The surface covered here belongs to an MmoB/DmpM family protein from Streptomyces. It runs from a helix rich in glutamates, with a small nonpolar patch among them, across the loop that follows and onto the neighboring strands. The binder is an antibody Fv.

Target: MGTVSGEEQHNAAKMVGPVIRGTDSELAEAIIVAIEEDNQGKTVEVIDRGGYIRIQVEWECRLTRASLESELGSPYPLSQIESVLTAFAGRMKTTEEQLIWCLERRETGDADS

Starting Fv: VH: QVQLQESGPGLVAPSQSLSITCTVSGFSLTEYDVNWVRQPPGKGLEWLGMITTSGFTSYNSALKSRLSISKDNSKSQVFLKMNSLHTDDTARYYCARNPRNSLDYWGQGTTLTVSS VL: DIVLTQSPASLSASVGETVTITCRASGNISKFLAWYQQKQGKSPQLLVYYTSKLADGVPSRFSGSGSGTQYSLKINSLQPDDFGSYYCQHLYGYTATFGGGTKLEIK

Backbone model:
């Protein structure tokens, strides 16, 4: 279980991204790698909680169809991800090309940008 | 194109403080997390800490009480401060940027010698 | 905290040989493992991330593999430029740790 501290609590308040089933390990790994490719520069946090995998980044998490298909080696319409998407943090925005999880707006406490 | 460059004092006496600046170019500190790593002479790499795009910091637990990382996005600079230096802190200090939970570009490093 | 144990600590090999370096984690690191090459007097360079993904510009004779707690880096057909030190690294949850390194020397 992940530790909770002032830094982790602060970080968790800014973290967004999907929670997916880990039952198809190839699909789960492809999603993780695609998110790493689509959110370069940010640390991607992955927490395995007994068959569910929480994937989180700060502020905005993006998953593109292109990156996911590249990892799978086959077409994967993003609508199919809903079969493994059990929850998410943030507000989810969906198009045919990508999924984005984001905070609603950057808050007035945005000190580091 | 992507570059990181460390600059620091070179030689410092024990019990004093270290201040090193990492200046970056070819990318924005609002886009990439930055990590600090050191390497004592003839030894392996030791992670010191990181600062995220949002300014959140995390540190090596064994060194946390002596370390501080900050940045100035507009100057493209990341700062490492280490207090209460020991001779064991003699090392080459690197900054490196963090994509894909890895460190893809590293600075050339700057050598710190802690000696009387 | 995760501890990474690399083996061997050093090895000698000839140009053209194939070598394998291992990295054992003290707990499951879920494939979040990178490999770096460091030549004498130079900064480390990323070779592999997420166990098996090659960094840009890295020749395909480098390959990474593993899962759980056991990981390896394989270098096929060693070239003169491949001699140096190799480090594994785990970066997860905003903390990182390095293995102790493996020195690869020309025979």
């Amino acid at each position: 279980m992940g530790t909770v501290s002032g830094e982790e609590q602060h970080n968790a308040a800014k973290m967004v991204g999907p929670v997916i089933r880990g039952t198809d390990s190839e699909l789960a790994e492809a999603i993780i790698v695609a998110i790493e490719e689509d959110n370069q520069g940010k640390t991607v946090e992955v927490i395995d909680r007994g068959g569910y995998i929480r994937i989180q980044v700060e502020w905005e998490c993006r998953l593109t169809r292109a990156s996911l298909e590249s990892e799978l080696g086959s077409p994967y319409p993003l609508s199919q991800i809903e079969s493994v998407l059990t929850a998410f943090a943030g507000r989810m925005k969906t198009t045919e090309e990508q999924l984005i999880w984001c905070l609603e707006r950057r808050e007035t406490g945005d000190a580091d940008s | 194109q992507v570059q990181l460059q460390e600059s620091g004092p070179g030689l410092v006496a024990p019990s004093q403080s270290l201040s090193i600046t990492c200046t970056v170019s070819g990318f924005s500190l609002t886009e990439y997390d930055v990590n600090w790593v050191r390497q004592p002479p003839g030894k392996g790499l030791e992670w010191l800490g990181m600062i995220t795009t949002s300014g959140f910091t995390s540190y090596n637990s064994a060194l946390k009480s002596r370390l501080s990382i900050s940045k100035d996005n507009s100057k493209s600079q990341v700062f490492l401060k280490m207090n209460s230096l020991h001779t064991d802190d003699t090392a080459r200090y690197y900054c490196a940027r963090n994509p894909r939970n890895s460190l893809d570009y590293w600075g050339q490093g700057t050598t710190l010698t802690v000696s009387s | 905290d995760i501890v990474l144990t690399q083996s061997p600590a050093s090895l000698s090999a000839s140009v053209g040989e194939t070598v394998t370096i291992t990295c054992r984690a003290s707990g499951n690191i879920s494939k979040f493992l990178a490999w770096y090459q460091q030549k004498q007097g130079k900064s480390p360079q990323l070779l592999v991330y997420y166990t098996s993904k090659l960094a840009d510009g890295v020749p395909s004779r480098f390959s990474g593999s593993g899962s759980g707690t056991q990981y390896s880096l394989k270098i096929n057909s060693l070239q003169p430029d491949d001699f140096g030190s190799y480090y594994c690294q785990h970066l997860y949850g905003y903390t990182a740790t390095f293995g102790g390194g493996t020195k690869l020397e020309i025979k």

Nothing here is measured in a lab: both the structures and the effect of each swap are computed. Binder residues carry H: or L: for the heavy or light chain, and target residues have no prefix. Numbering is sequential along each chain and follows no antibody scheme. Each candidate is compared with its parent, the best design up to that point.

At the start, the light chain lies against the helix from E29 to E37, CDR-H1 and CDR-H3 meet the loop from Q40 to V44, and CDR-H2 reaches E58 and W59.

## Candidate 1: CDR-H3

H:N101→Q is predicted to reduce binding sharply. In the parent, the asparagine rests against V44 and hydrogen bonds to its backbone. Glutamine offers the same amide one methylene farther out, which may be a poor fit in this setting. The model cannot place the complex with confidence, so that remains an inference. The starting design stays the parent.

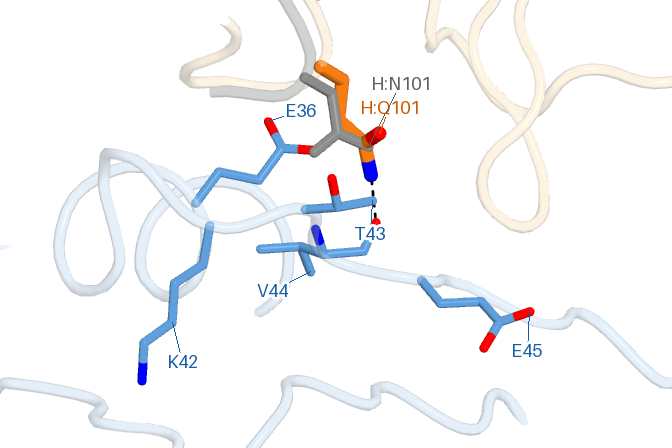
H:N101→Q near E36, T43 and V44, with the old side chain in gray, the new one in orange and target residues in blue. Here and below, any dashes link polar atoms that lie close in one sampled model; the text goes by what most predictions agree on, which may be fewer bonds.

## Candidate 2: CDR-H2

H:S54→P is computed to be strongly unfavorable. The serine hydrogen bonds to E58 and sits against W59. Proline has neither a hydroxyl nor a backbone NH to offer a carboxylate, and it restricts the shape of the loop. Either change could explain why no reliable binding mode emerges, and the swap is dropped.

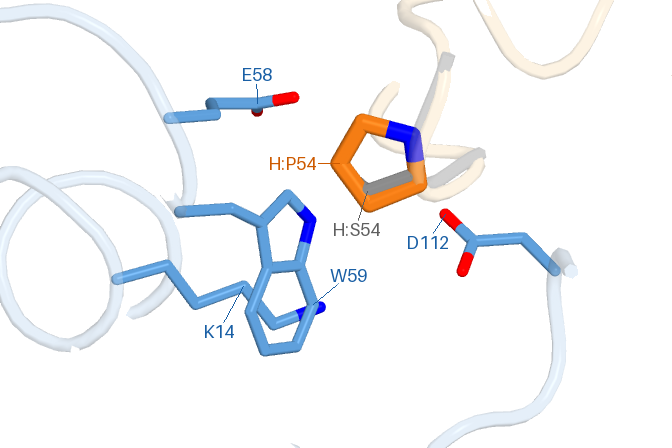
H:S54→P laid onto the parent's pose, near K14, E58 and W59.

## Candidate 3: CDR-H1 and CDR-H2

With H:D33→S/H:T52→H/H:S54→K, the Fv is expected to be a much weaker binder. In the parent, H:D33 hydrogen bonds to G41 backbone to backbone, and to both the side chain and backbone of T43. H:T52 and H:S54 each hydrogen bond to E58. Lysine might seem a good partner for that glutamate, but it is far longer than serine, and histidine is bulkier than threonine. The resulting placement is uncertain, and the loss cannot be pinned on any one swap. None is kept.

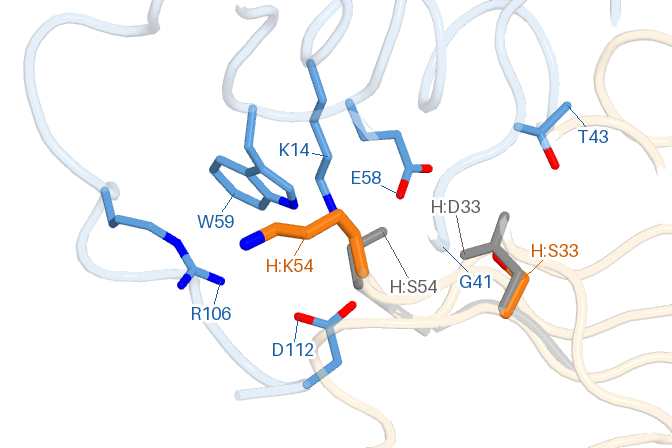
H:S54→K and H:D33→S laid onto the parent's pose, with G41, T43, E58 and W59 among the target residues shown.

## Candidate 4: CDR-H2

H:T52→H/H:S54→Y/H:G55→K is predicted to be very harmful. H:D33 is untouched this time, but both small hydroxyl residues facing E58 give way to rings. H:G55 has no consistent contact with the target, though a glycine may help the loop turn. With no dependable complex to inspect, I can only suggest that this corner needs short hydrogen bond donors and has little room for more. The parent stands.

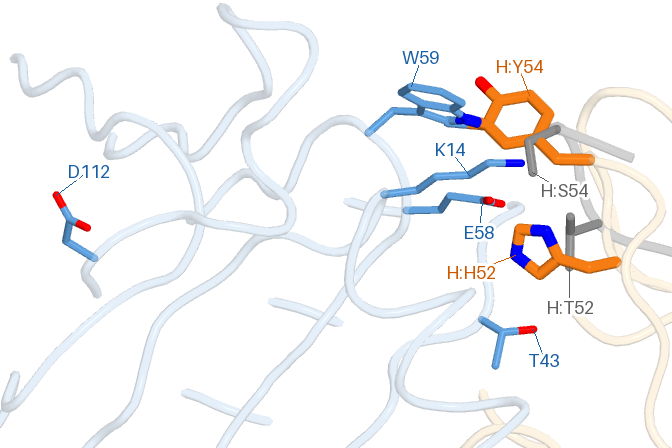
H:S54→Y and H:T52→H near K14, T43, E58 and W59.

## Candidate 5: light-chain framework

L:Y49→N is expected to reduce affinity greatly. Although it is a framework residue, the tyrosine hydrogen bonds to E37 on the helix. Asparagine can also donate a hydrogen bond, but probably cannot reach as far. The model no longer settles on a trustworthy arrangement, and the tyrosine is retained.

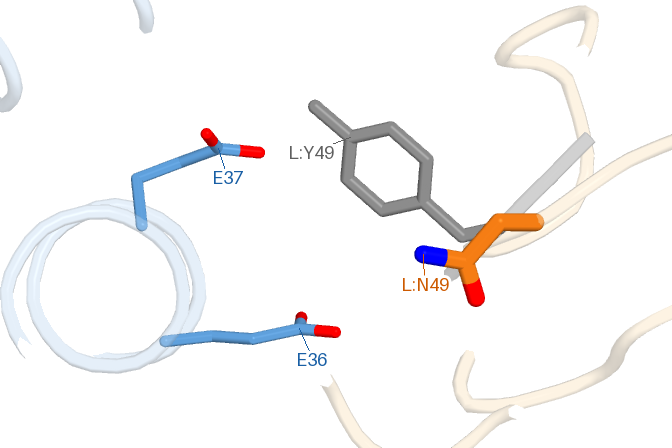
L:Y49→N beside E36 and E37.

## Candidate 6: CDR-L3

L:Y94→F leaves predicted binding essentially unchanged. Phenylalanine lies against M15 and T43 just as the tyrosine does, so the ring appears to provide the contact while the hydroxyl adds little. With nothing gained, the starting design remains the parent.

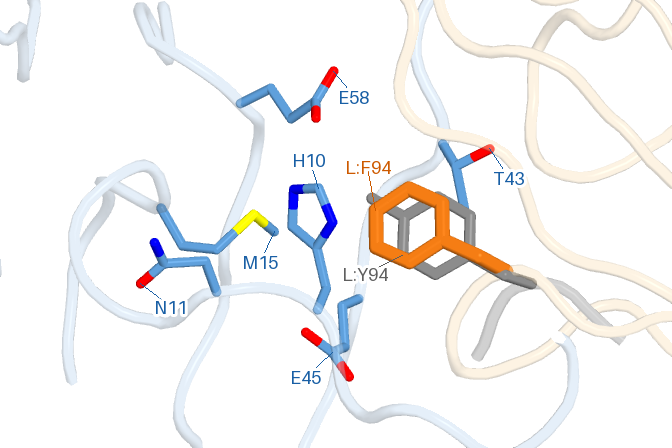
L:Y94→F with M15, T43 and E45 among its target neighbors.

## Candidate 7: CDR-L2

For L:Y50→N, predicted binding is severely reduced. The tyrosine covers I32 and V33, the nonpolar patch on the helix. A small polar amide would be a poor cover for those side chains, which is a plausible reason that the model loses confidence in the complex. The swap is discarded.

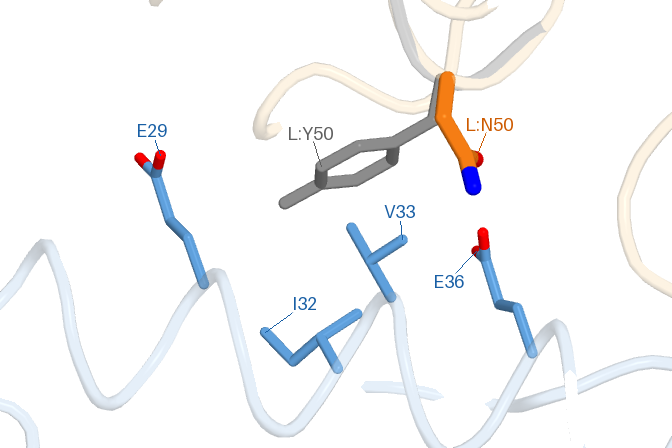
L:Y50→N laid onto the parent's pose, facing E29, I32, V33 and E36.

## Candidate 8: CDR-L1 and CDR-L3

L:F32→W/L:L91→K/L:Y94→F is computed to be favorable. Tryptophan meets the same I32, E36 and V46 as the phenylalanine it replaces, but with a broader ring. The lysine just brushes T43, where leucine has no stable contact, and adds positive charge near an acidic surface without forming a salt bridge. L:F94 keeps its contacts with M15 and T43. Elsewhere, L:Y50 trades its contact with I32 for one with E29, and H:N98 loses a hydrogen bond to T43.

Since L:Y94→F makes no difference alone, the gain probably involves one or both of the other swaps, but they cannot be separated. All three pass into the new parent.

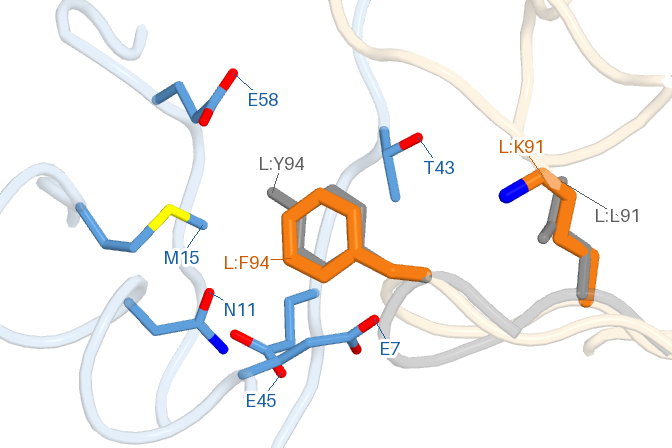
L:Y94→F and L:L91→K, with M15, T43, E45 and E58 among the target residues shown.

## Candidate 9: CDR-H1

H:E31→D is predicted to be helpful. The glutamate only grazes G41 and K42, and the aspartate grazes those two plus Q40. The charge is the same and the side chain one methylene shorter, with no new hydrogen bond or salt bridge. Such marginal contacts do not explain the gain. This candidate becomes the parent.

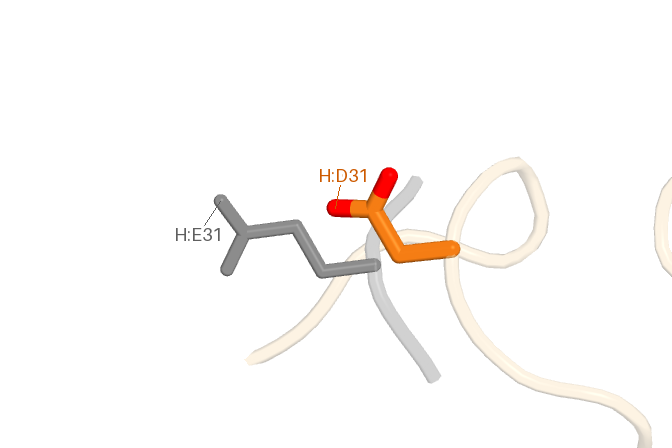
H:E31→D, with no target residue close enough to be drawn.

## Candidate 10: CDR-H1

H:D31→M is expected to give a far weaker binder. The light contact with Q40, G41 and K42 disappears, the Fv shifts on the target, and the methionine ends up against G51. Both acidic residues tried here stay beside the loop, so a polar or negative side chain may help favor that placement even while touching very little. The aspartate stays.

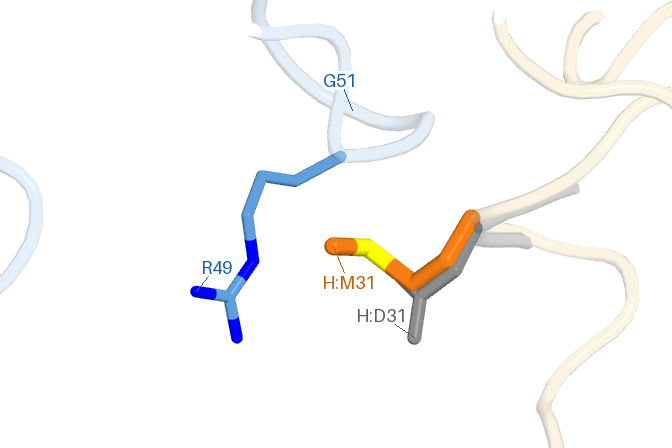
H:D31→M near R49 and G51, with the parent binder laid onto the new pose.

## Candidate 11: CDR-H3

With H:N101→Q, now made on the current parent, predicted binding is improved. Here the asparagine hydrogen bonds to E36 and no longer to V44. Glutamine keeps the E36 bond, packs against that residue and also reaches the V44 backbone, bridging helix and loop.

This is the same swap that is so damaging in candidate 1. The swaps accepted since then seem to have altered the local geometry enough for the extra length to be useful, though which of them is responsible is unknown. A verdict on a swap belongs to the parent it is made in. The glutamine is carried forward.

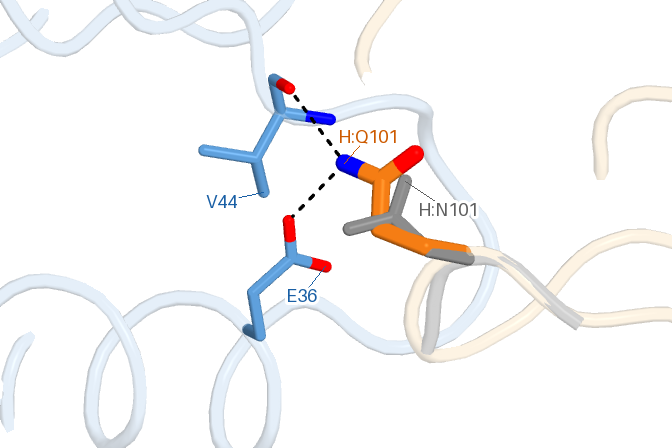
H:N101→Q with E36 and V44.

## Candidate 12: CDR-H1

H:D33→S, on its own, is computed to be highly unfavorable. The aspartate bonds to the G41 backbone, leans on K42 and hydrogen bonds to T43 through both that residue's side chain and its backbone. It also lies close to the like charge of E58, so a neutral residue might look attractive. Serine could keep the backbone bond in principle, but it is shorter and lacks the two accepting oxygens of a carboxylate. No credible binding mode results, suggesting that the hold on T43 outweighs any repulsion. The parent is unchanged.

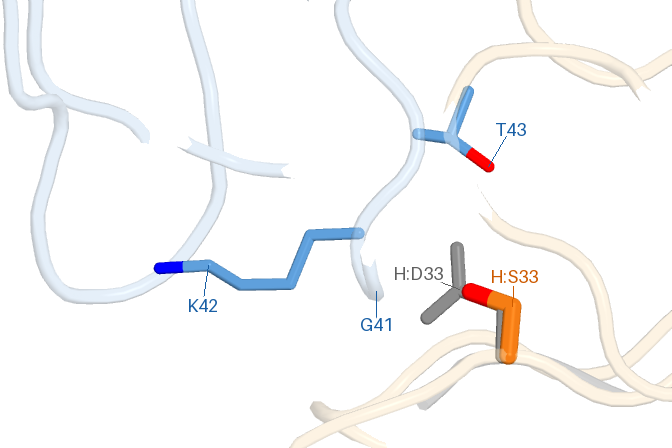
H:D33→S laid onto the parent's pose, beside G41, K42 and T43.

## Candidate 13: CDR-H1

H:Y32→W is expected to enhance affinity. The tyrosine lies on G41, whereas tryptophan covers both G41 and Q40. Glycine leaves the backbone exposed for a flat ring to rest on, and the larger indole probably makes fuller use of that surface. This is the new parent.

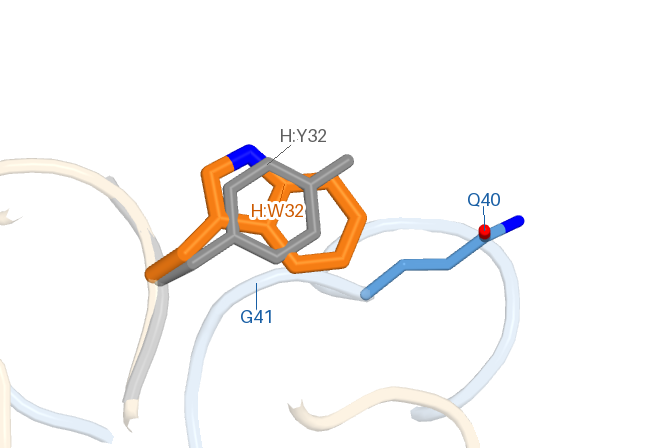
H:Y32→W against Q40 and G41.

## Candidate 14: CDR-L2

L:K53→R is predicted to be harmless, with no real gain. Lysine forms a salt bridge with E71, and arginine pairs with both E71 and E37. At the same time, the hydrogen bonds from L:Y49 to E37 and from H:R100 to Q40 are lost. E37 already has partners, so the new bridge may simply rearrange an existing network. The parent keeps its lysine.

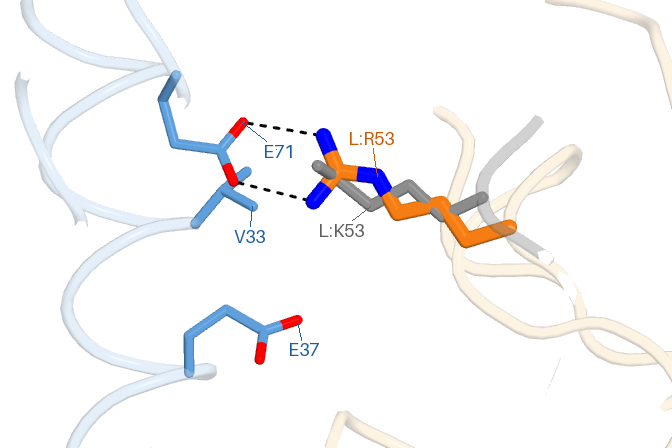
L:K53→R near V33, E37 and E71.

## Candidate 15: CDR-H3, CDR-L1 and framework

H:N98→D/L:K31→I/L:Y49→V is predicted to weaken binding drastically. In this parent, H:N98 again hydrogen bonds to T43, L:K31 forms a salt bridge with E29, and L:Y49 both touches and hydrogen bonds to E37. The swaps remove the groups that bond to the two glutamates and make the binder more negative against an acidic target. The model finds no convincing complex. The result agrees with candidate 5 on the value of L:Y49, but the blame cannot be divided among the three. None is carried forward.

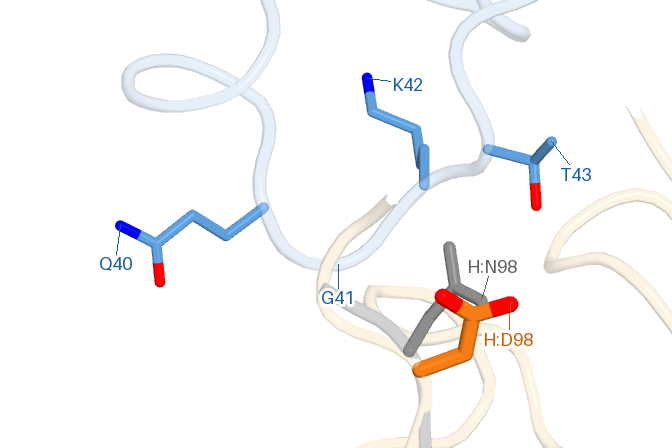
H:N98→D laid onto the parent's pose, near Q40, G41, K42 and T43.

## The resulting design

The best design is candidate 13, which differs from the start by H:E31→D/H:Y32→W/H:N101→Q/L:F32→W/L:L91→K/L:Y94→F. Its interface is modelled with confidence, and it is predicted to bind far better than the starting Fv.

Final Fv: VH: QVQLQESGPGLVAPSQSLSITCTVSGFSLTDWDVNWVRQPPGKGLEWLGMITTSGFTSYNSALKSRLSISKDNSKSQVFLKMNSLHTDDTARYYCARNPRQSLDYWGQGTTLTVSS VL: DIVLTQSPASLSASVGETVTITCRASGNISKWLAWYQQKQGKSPQLLVYYTSKLADGVPSRFSGSGSGTQYSLKINSLQPDDFGSYYCQHKYGFTATFGGGTKLEIK

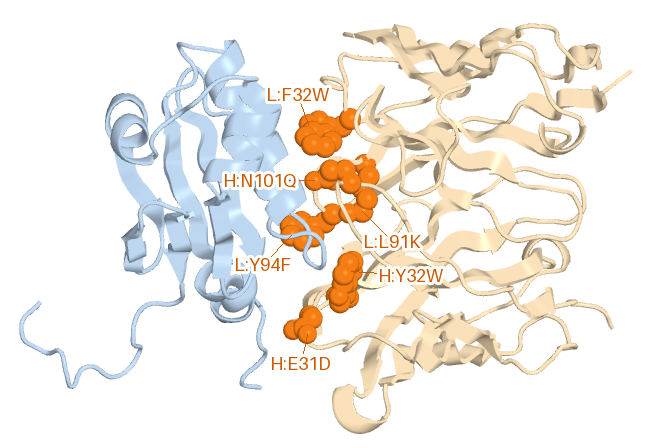
The final complex, with the target in pale blue, the binder in pale orange and side chains that differ from the start as orange spheres.

## What this target wants

Along the helix, the predictions favor aromatic cover combined with partners for the glutamates. L:Y50 and L:W32 lie over V33, L:Y49 and H:R100 engage E37, and L:K31 and L:K53 pair with E29 and E71. Arginine serves about as well as lysine at L:53. Glutamine at H:101 links E36 to the V44 backbone, but is favored only in the later background.

On the loop, they favor aspartate at H:33 to hold T43, tryptophan at H:32 over Q40 and G41, and an acidic residue at H:31, preferably aspartate. H:N98 adds another hydrogen bond to T43. At E58 and W59, the best design uses the small hydroxyl residues H:T52, H:T53 and H:S54. On the strand, L:Y92 meets V46 and L:F94 meets E45, where the ring seems to need no hydroxyl.

The predictions argue against shrinking L:Y49, L:Y50 or H:D33, against methionine at H:31, and against proline at H:54. Bulky residues facing E58 also look unpromising, although they appear only in combinations. Every computed gain keeps the main anchors and comes largely from modest changes of length or ring size around them.